# Designing a minibinder against a bacterial phage tail protein

Target, a phage tail protein: MKDLYNNLEVVSIIDPVSVTNGNAPAAVDDIDLAGFNSALIVYSVGTEVGTLSDSLYHTLKLEHADDDGTGSAGDYSAVAAADVLGVTPSSTGIIFTIDDPEKDNAVYKCGYVGGKRFLKITAAEEGATSGCPISVVLIKGHGLDVPAIS

Starting binder: SDEEEEKLLLEYAEVMLVLRETYEKFMKFGGVSRKAVEQLIEIISEIVEDAAEYLSDEYTERVKEFADRIKDEMEERYEEWLKKKEAEEGNQ

Predicted starting complex, target first:
Amino acid sequence: MKDLYNNLEVVSIIDPVSVTNGNAPAAVDDIDLAGFNSALIVYSVGTEVGTLSDSLYHTLKLEHADDDGTGSAGDYSAVAAADVLGVTPSSTGIIFTIDDPEKDNAVYKCGYVGGKRFLKITAAEEGATSGCPISVVLIKGHGLDVPAIS
Amino acid sequence: SDEEEEKLLLEYAEVMLVLRETYEKFMKFGGVSRKAVEQLIEIISEIVEDAAEYLSDEYTERVKEFADRIKDEMEERYEEWLKKKEAEEGNQ
Repeated sequence: MKDLYNNLEVVSIIDPVSVTNGNAPAAVDDIDLAGFNSALIVYSVGTEVGTLSDSLYHTLKLEHADDDGTGSAGDYSAVAAADVLGVTPSSTGIIFTIDDPEKDNAVYKCGYVGGKRFLKITAAEEGATSGCPISVVLIKGHGLDVPAIS
Repeated sequence: SDEEEEKLLLEYAEVMLVLRETYEKFMKFGGVSRKAVEQLIEIISEIVEDAAEYLSDEYTERVKEFADRIKDEMEERYEEWLKKKEAEEGNQ
């Protein structure tokens, strides 16, 4: 007999890839949280070959959607502060902005607790003609906590 | 039950293995740092804390033991990578 729930599921959303102006991964939509009520997003950032700045940067955007009534994602919308843990998202759903030489060569995390079924993740750049390796791993769970930050 | 706890143990182990594999792929890009290693090790520690909410003390300790081994392997591979990097720079 199978148990009623898997407690965790790990998915590579974006395999390690160098993101440049000419080589950005497609947005990954239809990340399905059915059977889970939370996710932890682990965003790894390697060395940007250029010089990170307000004109040369990388972002990660998180959007979510309800079921449209057919088992498919409805309209995606930006996550708000109440939907995430450990970050303050922008009005368009940007959860990470890598725009400073001190921010590459690091790993970032964000919890999702928004309660919608589907997620969409977009890795974007501005001015990154030389490139930066990035990856995204997503861990589906049931109340996976990101430690509170006061 | 033991069957359910064994399944959960394997799920926690799989998450940690994927994080380690992603890290090892980044080492091929030359984009790792002590900061990134420490951040990943902290995430692994948080996964062990999550396991403690669902598993008995016995199975939580087994998750923790596996996590400690993964953390040690990641540290060791970072040290090996750093030594290779330093040897390459010293030869130039």

All structures and all shifts in binding described here were predicted by computation, and none was confirmed by measurement.

1. Relative to the starting binder, the initial running best, F26→Y was predicted to disfavor complex formation. In the binder's first helix, F26 lay against target P16, S44, V45, G46, P133, I134 and S135. Tyrosine added hydrogen bonds to target S135 and nearby backbone but lost V45, G46 and I134, and some distant binder contacts also lapsed. The hydroxyl may have cost more in fit than it repaid.

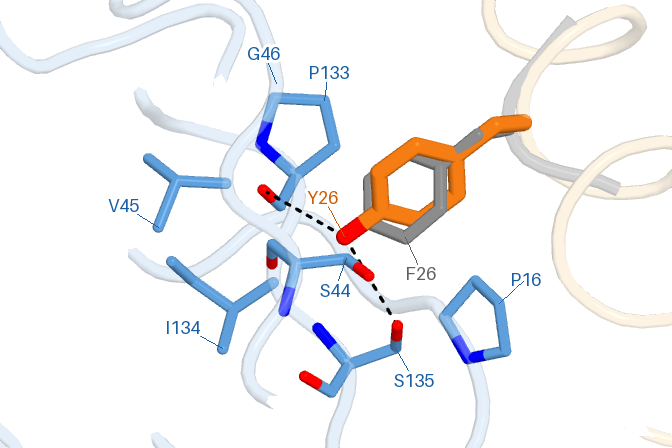
Binder F26→Y beside target P16, S44–G46 and P133–S135, with the old side chain gray, the new one orange and target residues blue. The close-ups each come from a single predicted structure, whose polar contacts are dashed; a bond that most other predictions lack is treated as absent in the text.

2. With E4→Q installed, the candidate was expected to be an equivalent binder and was not kept. Neither side chain, near the start of the first helix, held a steady target contact, so the charge probably mattered little. A few contacts lapsed elsewhere at no evident cost.

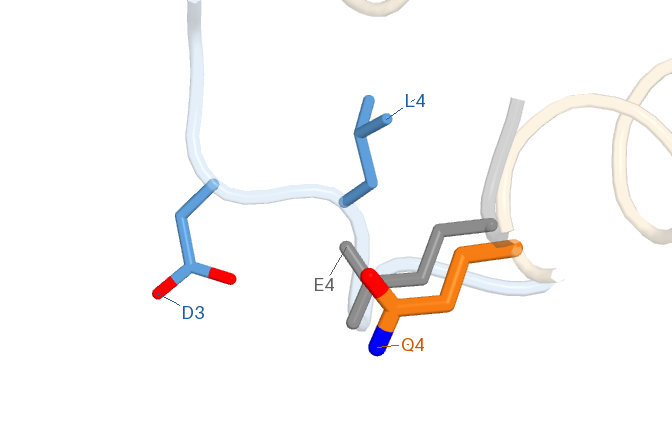
Binder E4→Q near target D3 and L4.

3. Placed in the running best, K7→R + A36→V + I43→M appeared unfavorable to predicted binding. The hydrogen bond from binder position 7 moved from target N6 to N7. In the second helix, V36 touched target N105 as well as A106, and M43 retained target V42 and K109. Binder S33 and E11 each lost a hydrogen bond to target backbone, but no single change could be blamed.

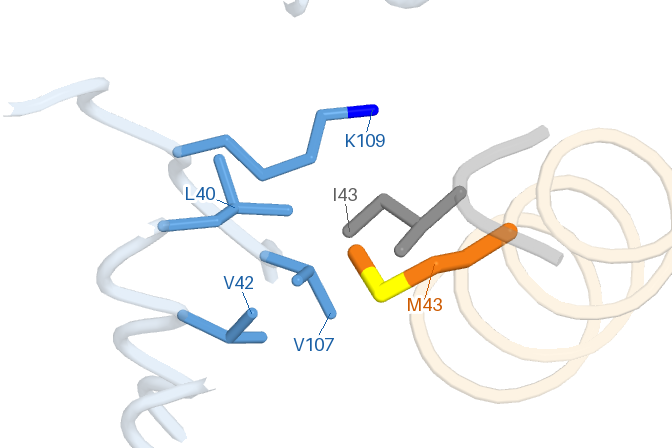
Binder I43→M with target L40, V42, V107 and K109.

4. The K7→R + K25→R + F29→H candidate performed worse than the running best in the prediction. Binder R7 traded the hydrogen bond to target N6 for contact with Y5, while R25 added a salt bridge to target D15. Binder H29 still met target P16 and P133. A polar ring may have suited those prolines less well, though the three effects were not separated.

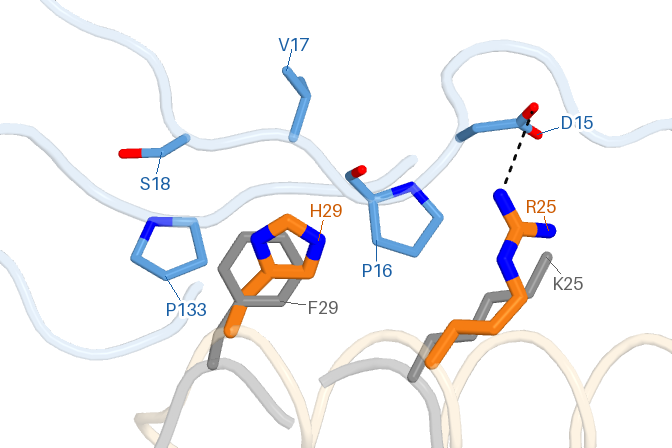
Binder F29→H and K25→R with target D15, P16, V17, S18 and P133.

5. Relative to the running best, L19→F + F26→W + K35→I was predicted to disfavor association. Binder F19 reached beyond target V42 to V137 and I139, and W26 kept the phenylalanine's partners while hydrogen bonding to target S135. Binder I35 left target A106 and only grazed N105, and binder A36, D50 and Y54 lost contacts too. The larger rings may have disturbed the binder's seating, or the lysine may have been missed.

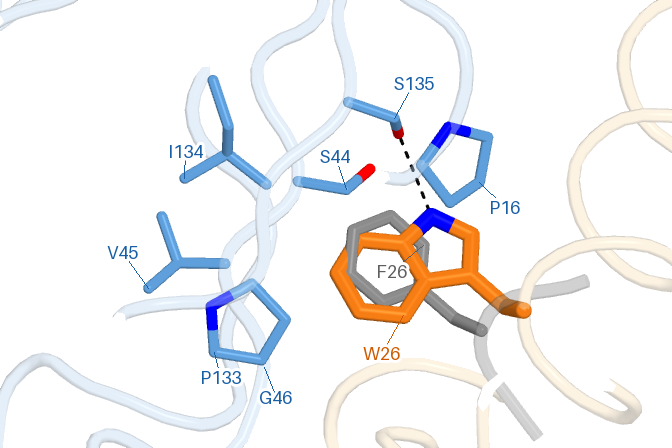
Binder F26→W with target P16, S44–G46 and P133–S135.

6. With L19→R installed, the candidate was expected to be a far inferior binder. The leucine, midway along the first helix, had rested on target V42; with arginine, no reliable binding arrangement emerged. Burying a charge against this hydrophobic strand surface was the likely problem.

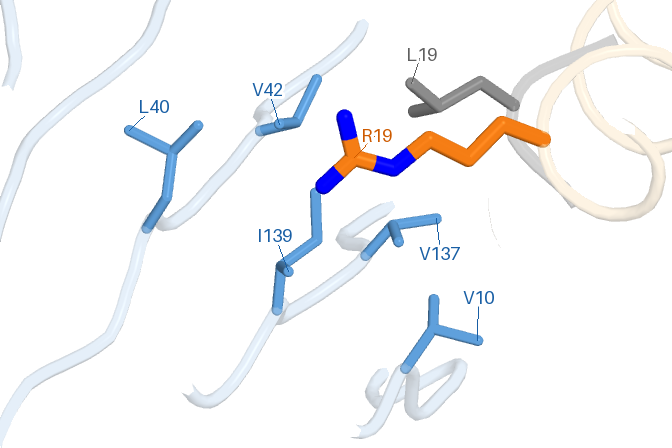
Binder L19→R, overlaid on the earlier design's pose, with target V10, L40, V42, V137 and I139.

7. Placed in the running best, E46→S seemed inconsequential for predicted binding and was not adopted. In the binder's second helix, glutamate had formed a salt bridge with target K109 and touched P147, whereas serine made no steady contact. Salt bridges often yield little net gain, because both charges must give up favorable interactions with water.

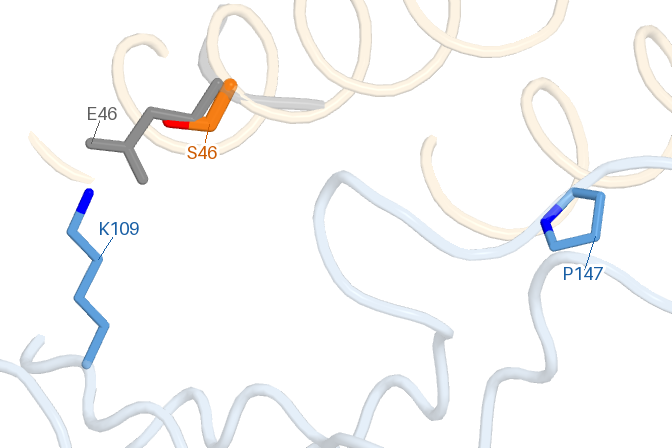
Binder E46→S with target K109 and P147.

8. The E46→A candidate was computed to perform on par with the running best, which stayed in place. Alanine likewise gave up target K109 and P147. That both a polar and a nonpolar small residue were tolerated suggested that these contacts were dispensable.

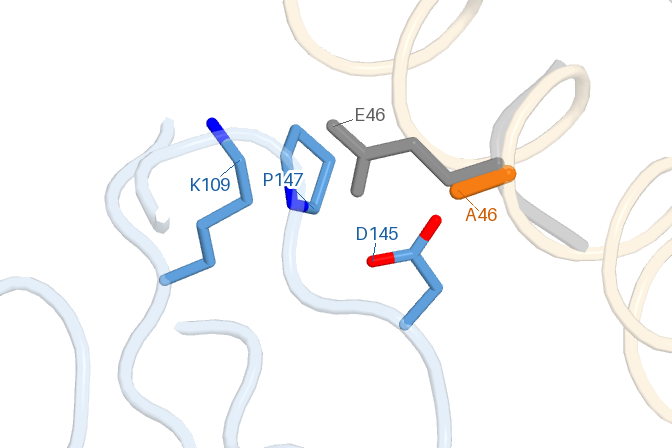
Binder E46→A with target K109, D145 and P147.

9. Relative to the running best, K35→E was predicted to disfavor complex formation strongly. Early in the binder's second helix, lysine had leaned on target A106. Glutamate found no steady partner, and binder V18 and D50 lost contact with target V137 and L144, respectively. Repulsion from nearby target E102 was a plausible cause.

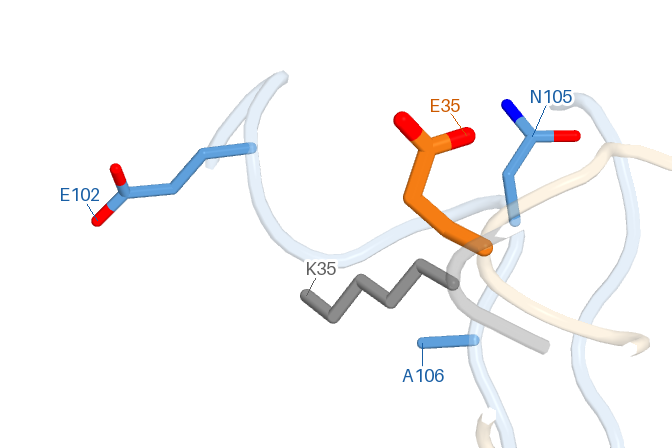
Binder K35→E with target E102, N105 and A106.

10. With F26→M installed, the candidate was expected to be a superior binder and became the running best. Methionine kept all the phenylalanine's target partners except G46, and binder F29 gained target S18. A flexible, nonpolar chain probably fitted this site more comfortably than a rigid ring, consistent with the tyrosine and tryptophan candidates.

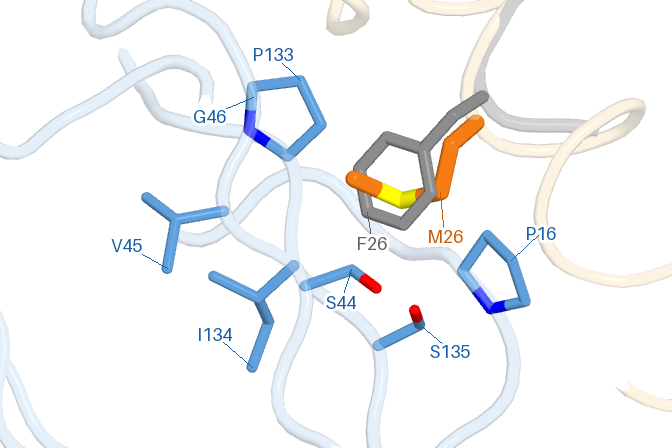
Binder F26→M with target P16, S44–G46 and P133–S135.

11. Placed in the running best, which now carried M26, T22→K appeared neutral for predicted binding and was not retained. Threonine, in the first helix, had touched target P16 and V137. Lysine kept V137 and added a hydrogen bond to target S12 and a salt bridge to D15. These gains may have been offset by losing P16 and a hydrogen bond between binder G30's backbone and target T47.

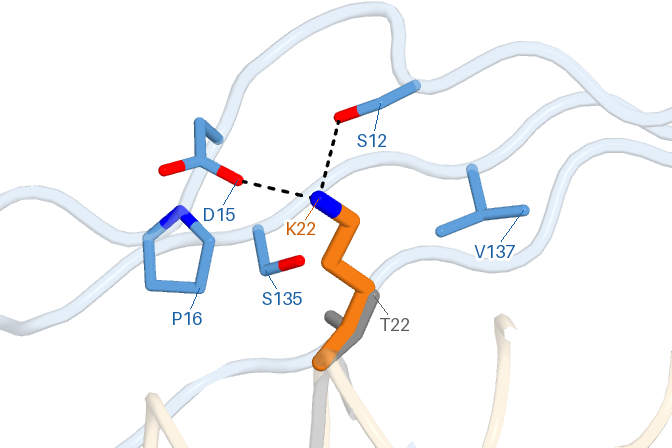
Binder T22→K with target S12, D15, P16, S135 and V137.

12. The D2→E + T22→Q + M26→F candidate performed worse than the running best in the prediction. Binder position 2 had no steady contact either way. Binder Q22 exchanged target P16 for a hydrogen bond to S12, F26 regained target G46, and binder G30 lost its bond to target T47. Undoing the methionine change probably contributed, given its earlier effect alone.

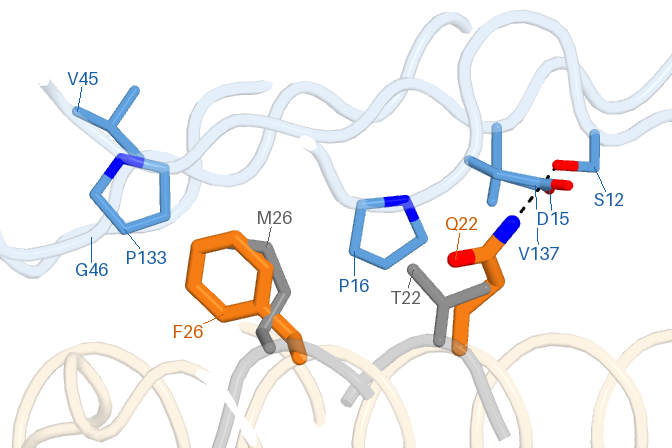
Binder M26→F and T22→Q with target S12, D15, P16, V45, G46, P133 and V137.

13. Relative to the running best, E58→Y was predicted to leave complex formation essentially unaffected, and the candidate was set aside. This position lay in the binder's third helix, where neither side chain engaged the target.

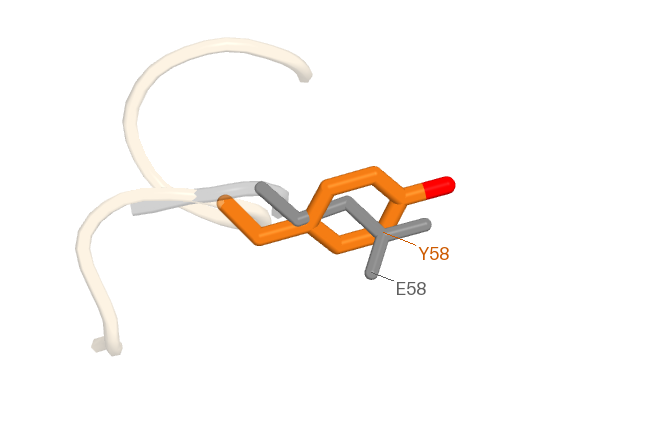
Binder E58→Y, with no target residue close enough to be drawn.

14. With L19→F + M26→R + Q39→F installed, the candidate was expected to be a far inferior binder. Binder L19 had touched target V137, M26 had occupied the site by target P16 and P133, and Q39 had hydrogen bonded to the backbone of target V107. The candidate could not be placed on the target with confidence. A buried charge at 26 and the loss of glutamine's hydrogen bonding were both plausible causes, but neither was tested alone.

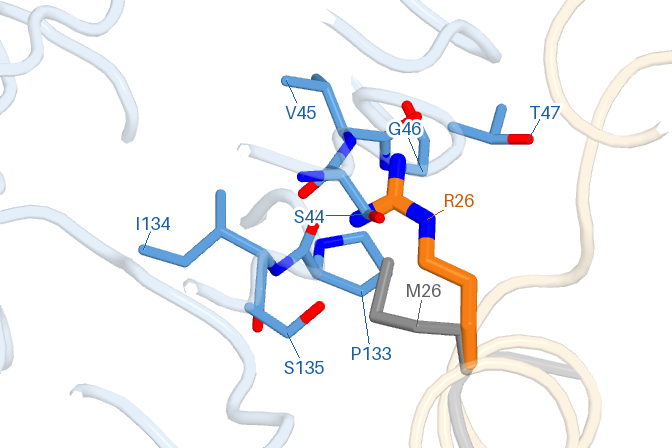
Binder M26→R, overlaid on the earlier design's pose, with target S44–T47 and P133–S135.

15. Placed in the running best, E53→K seemed to make little difference to predicted binding and was not kept. Late in the binder's second helix, glutamate had only brushed target K2, and lysine made no steady contact. Charge apparently counted for little at this edge.

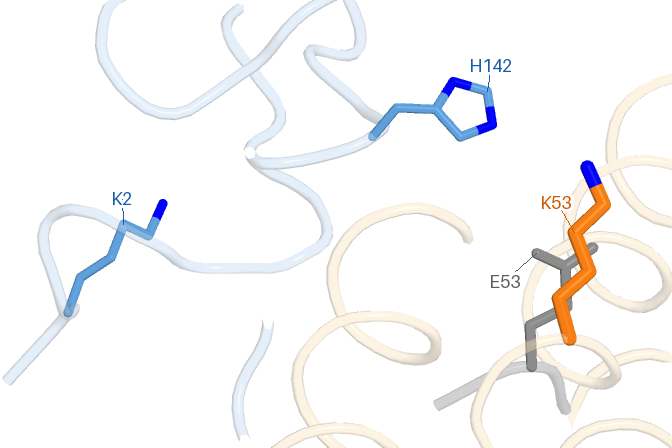
Binder E53→K with target K2 and H142.

16. The Y54→F candidate was computed to perform on par with the running best and did not replace it. Tyrosine, in the binder's second helix, had touched target N7 and hydrogen bonded to the backbone of H142. Phenylalanine retained only a glancing contact with H142, suggesting that the bond was not essential.

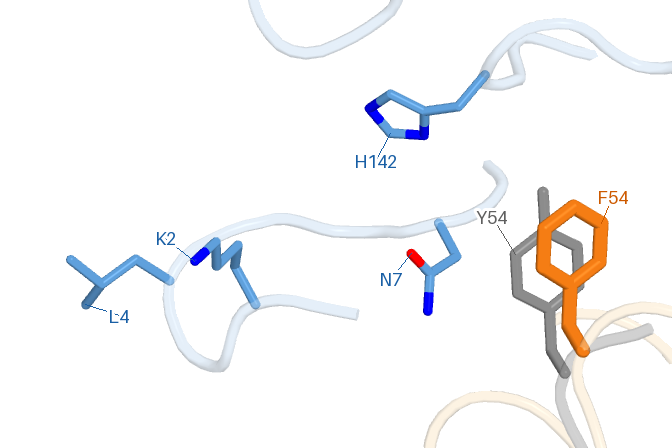
Binder Y54→F with target K2, L4, N7 and H142.

17. Relative to the running best, F29→L + Y54→K + E58→Y was predicted to favor complex formation, and all three changes were carried forward. Binder L29 kept target P16, V17 and P133 but released S18. Binder K54 shifted from target N7 to N6 while still hydrogen bonding to the H142 backbone, and binder L19 regained target V42. Binder Y58 again made no steady contact and had been neutral alone, so the gain probably came from position 29, position 54 or both.

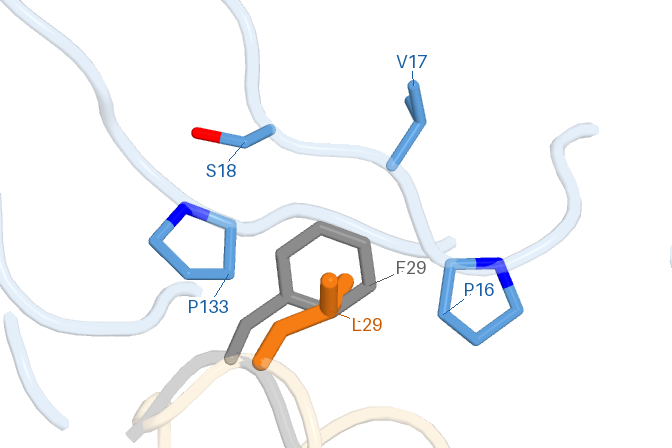
Binder F29→L with target P16, V17, S18 and P133.

18. With E11→L installed, the candidate was expected to be an equivalent binder and was not adopted. In the binder's first helix, glutamate had touched target N7 and L8 and hydrogen bonded to the latter's backbone. Leucine kept only nonpolar contact with target L8, while binder E14 regained target V10, perhaps an even exchange.

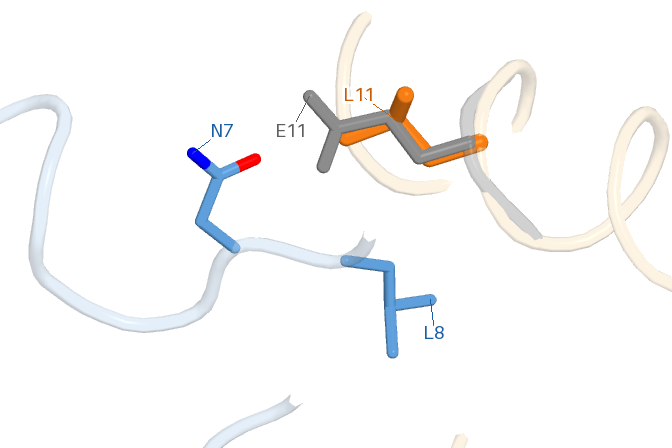
Binder E11→L with target N7 and L8.

The best design overall was candidate 17, carrying F26→M + F29→L + Y54→K + E58→Y. It was predicted to bind far better than the starting binder, with a confidently modelled interface.

Final binder: SDEEEEKLLLEYAEVMLVLRETYEKMMKLGGVSRKAVEQLIEIISEIVEDAAEKLSDYYTERVKEFADRIKDEMEERYEEWLKKKEAEEGNQ

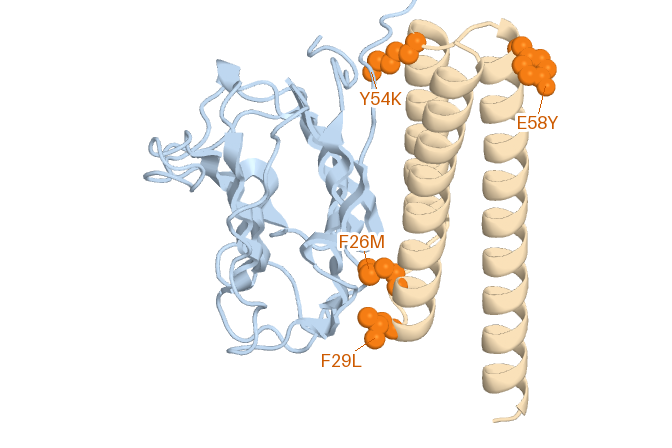
The final complex, with the target pale blue, the binder pale orange and side chains differing from the start as orange spheres.

The predictions favored a nonpolar stripe along the binder's first helix. Binder V15, V18 and L19 covered the target's hydrophobic V10, V42, V137 and I139, while M26 and L29 met the area around target P16 and P133. Methionine was the best residue tried at 26. Leucine at 29 and lysine at 54 were supported only as part of a combination.

In the modelled second helix, binder A36, L40 and I43 supplied nonpolar contact with target A106, V107 and V42, and Q39 hydrogen bonded to the V107 backbone. Lysine was preferred at binder position 35, where it finally hydrogen bonded to the backbone of target E102. Binder positions 4, 11, 22, 46, 53 and 58 tolerated the single changes tried.

The predictions argued most strongly against arginine at binder position 19 and glutamate at 35. They also disfavored aromatic rings at 26 and, on the evidence of combinations only, arginine at 7 or 26 and phenylalanine at 19. Extra hydrogen bonds and salt bridges did not by themselves bring a predicted gain; a comfortable nonpolar fit appeared to matter more.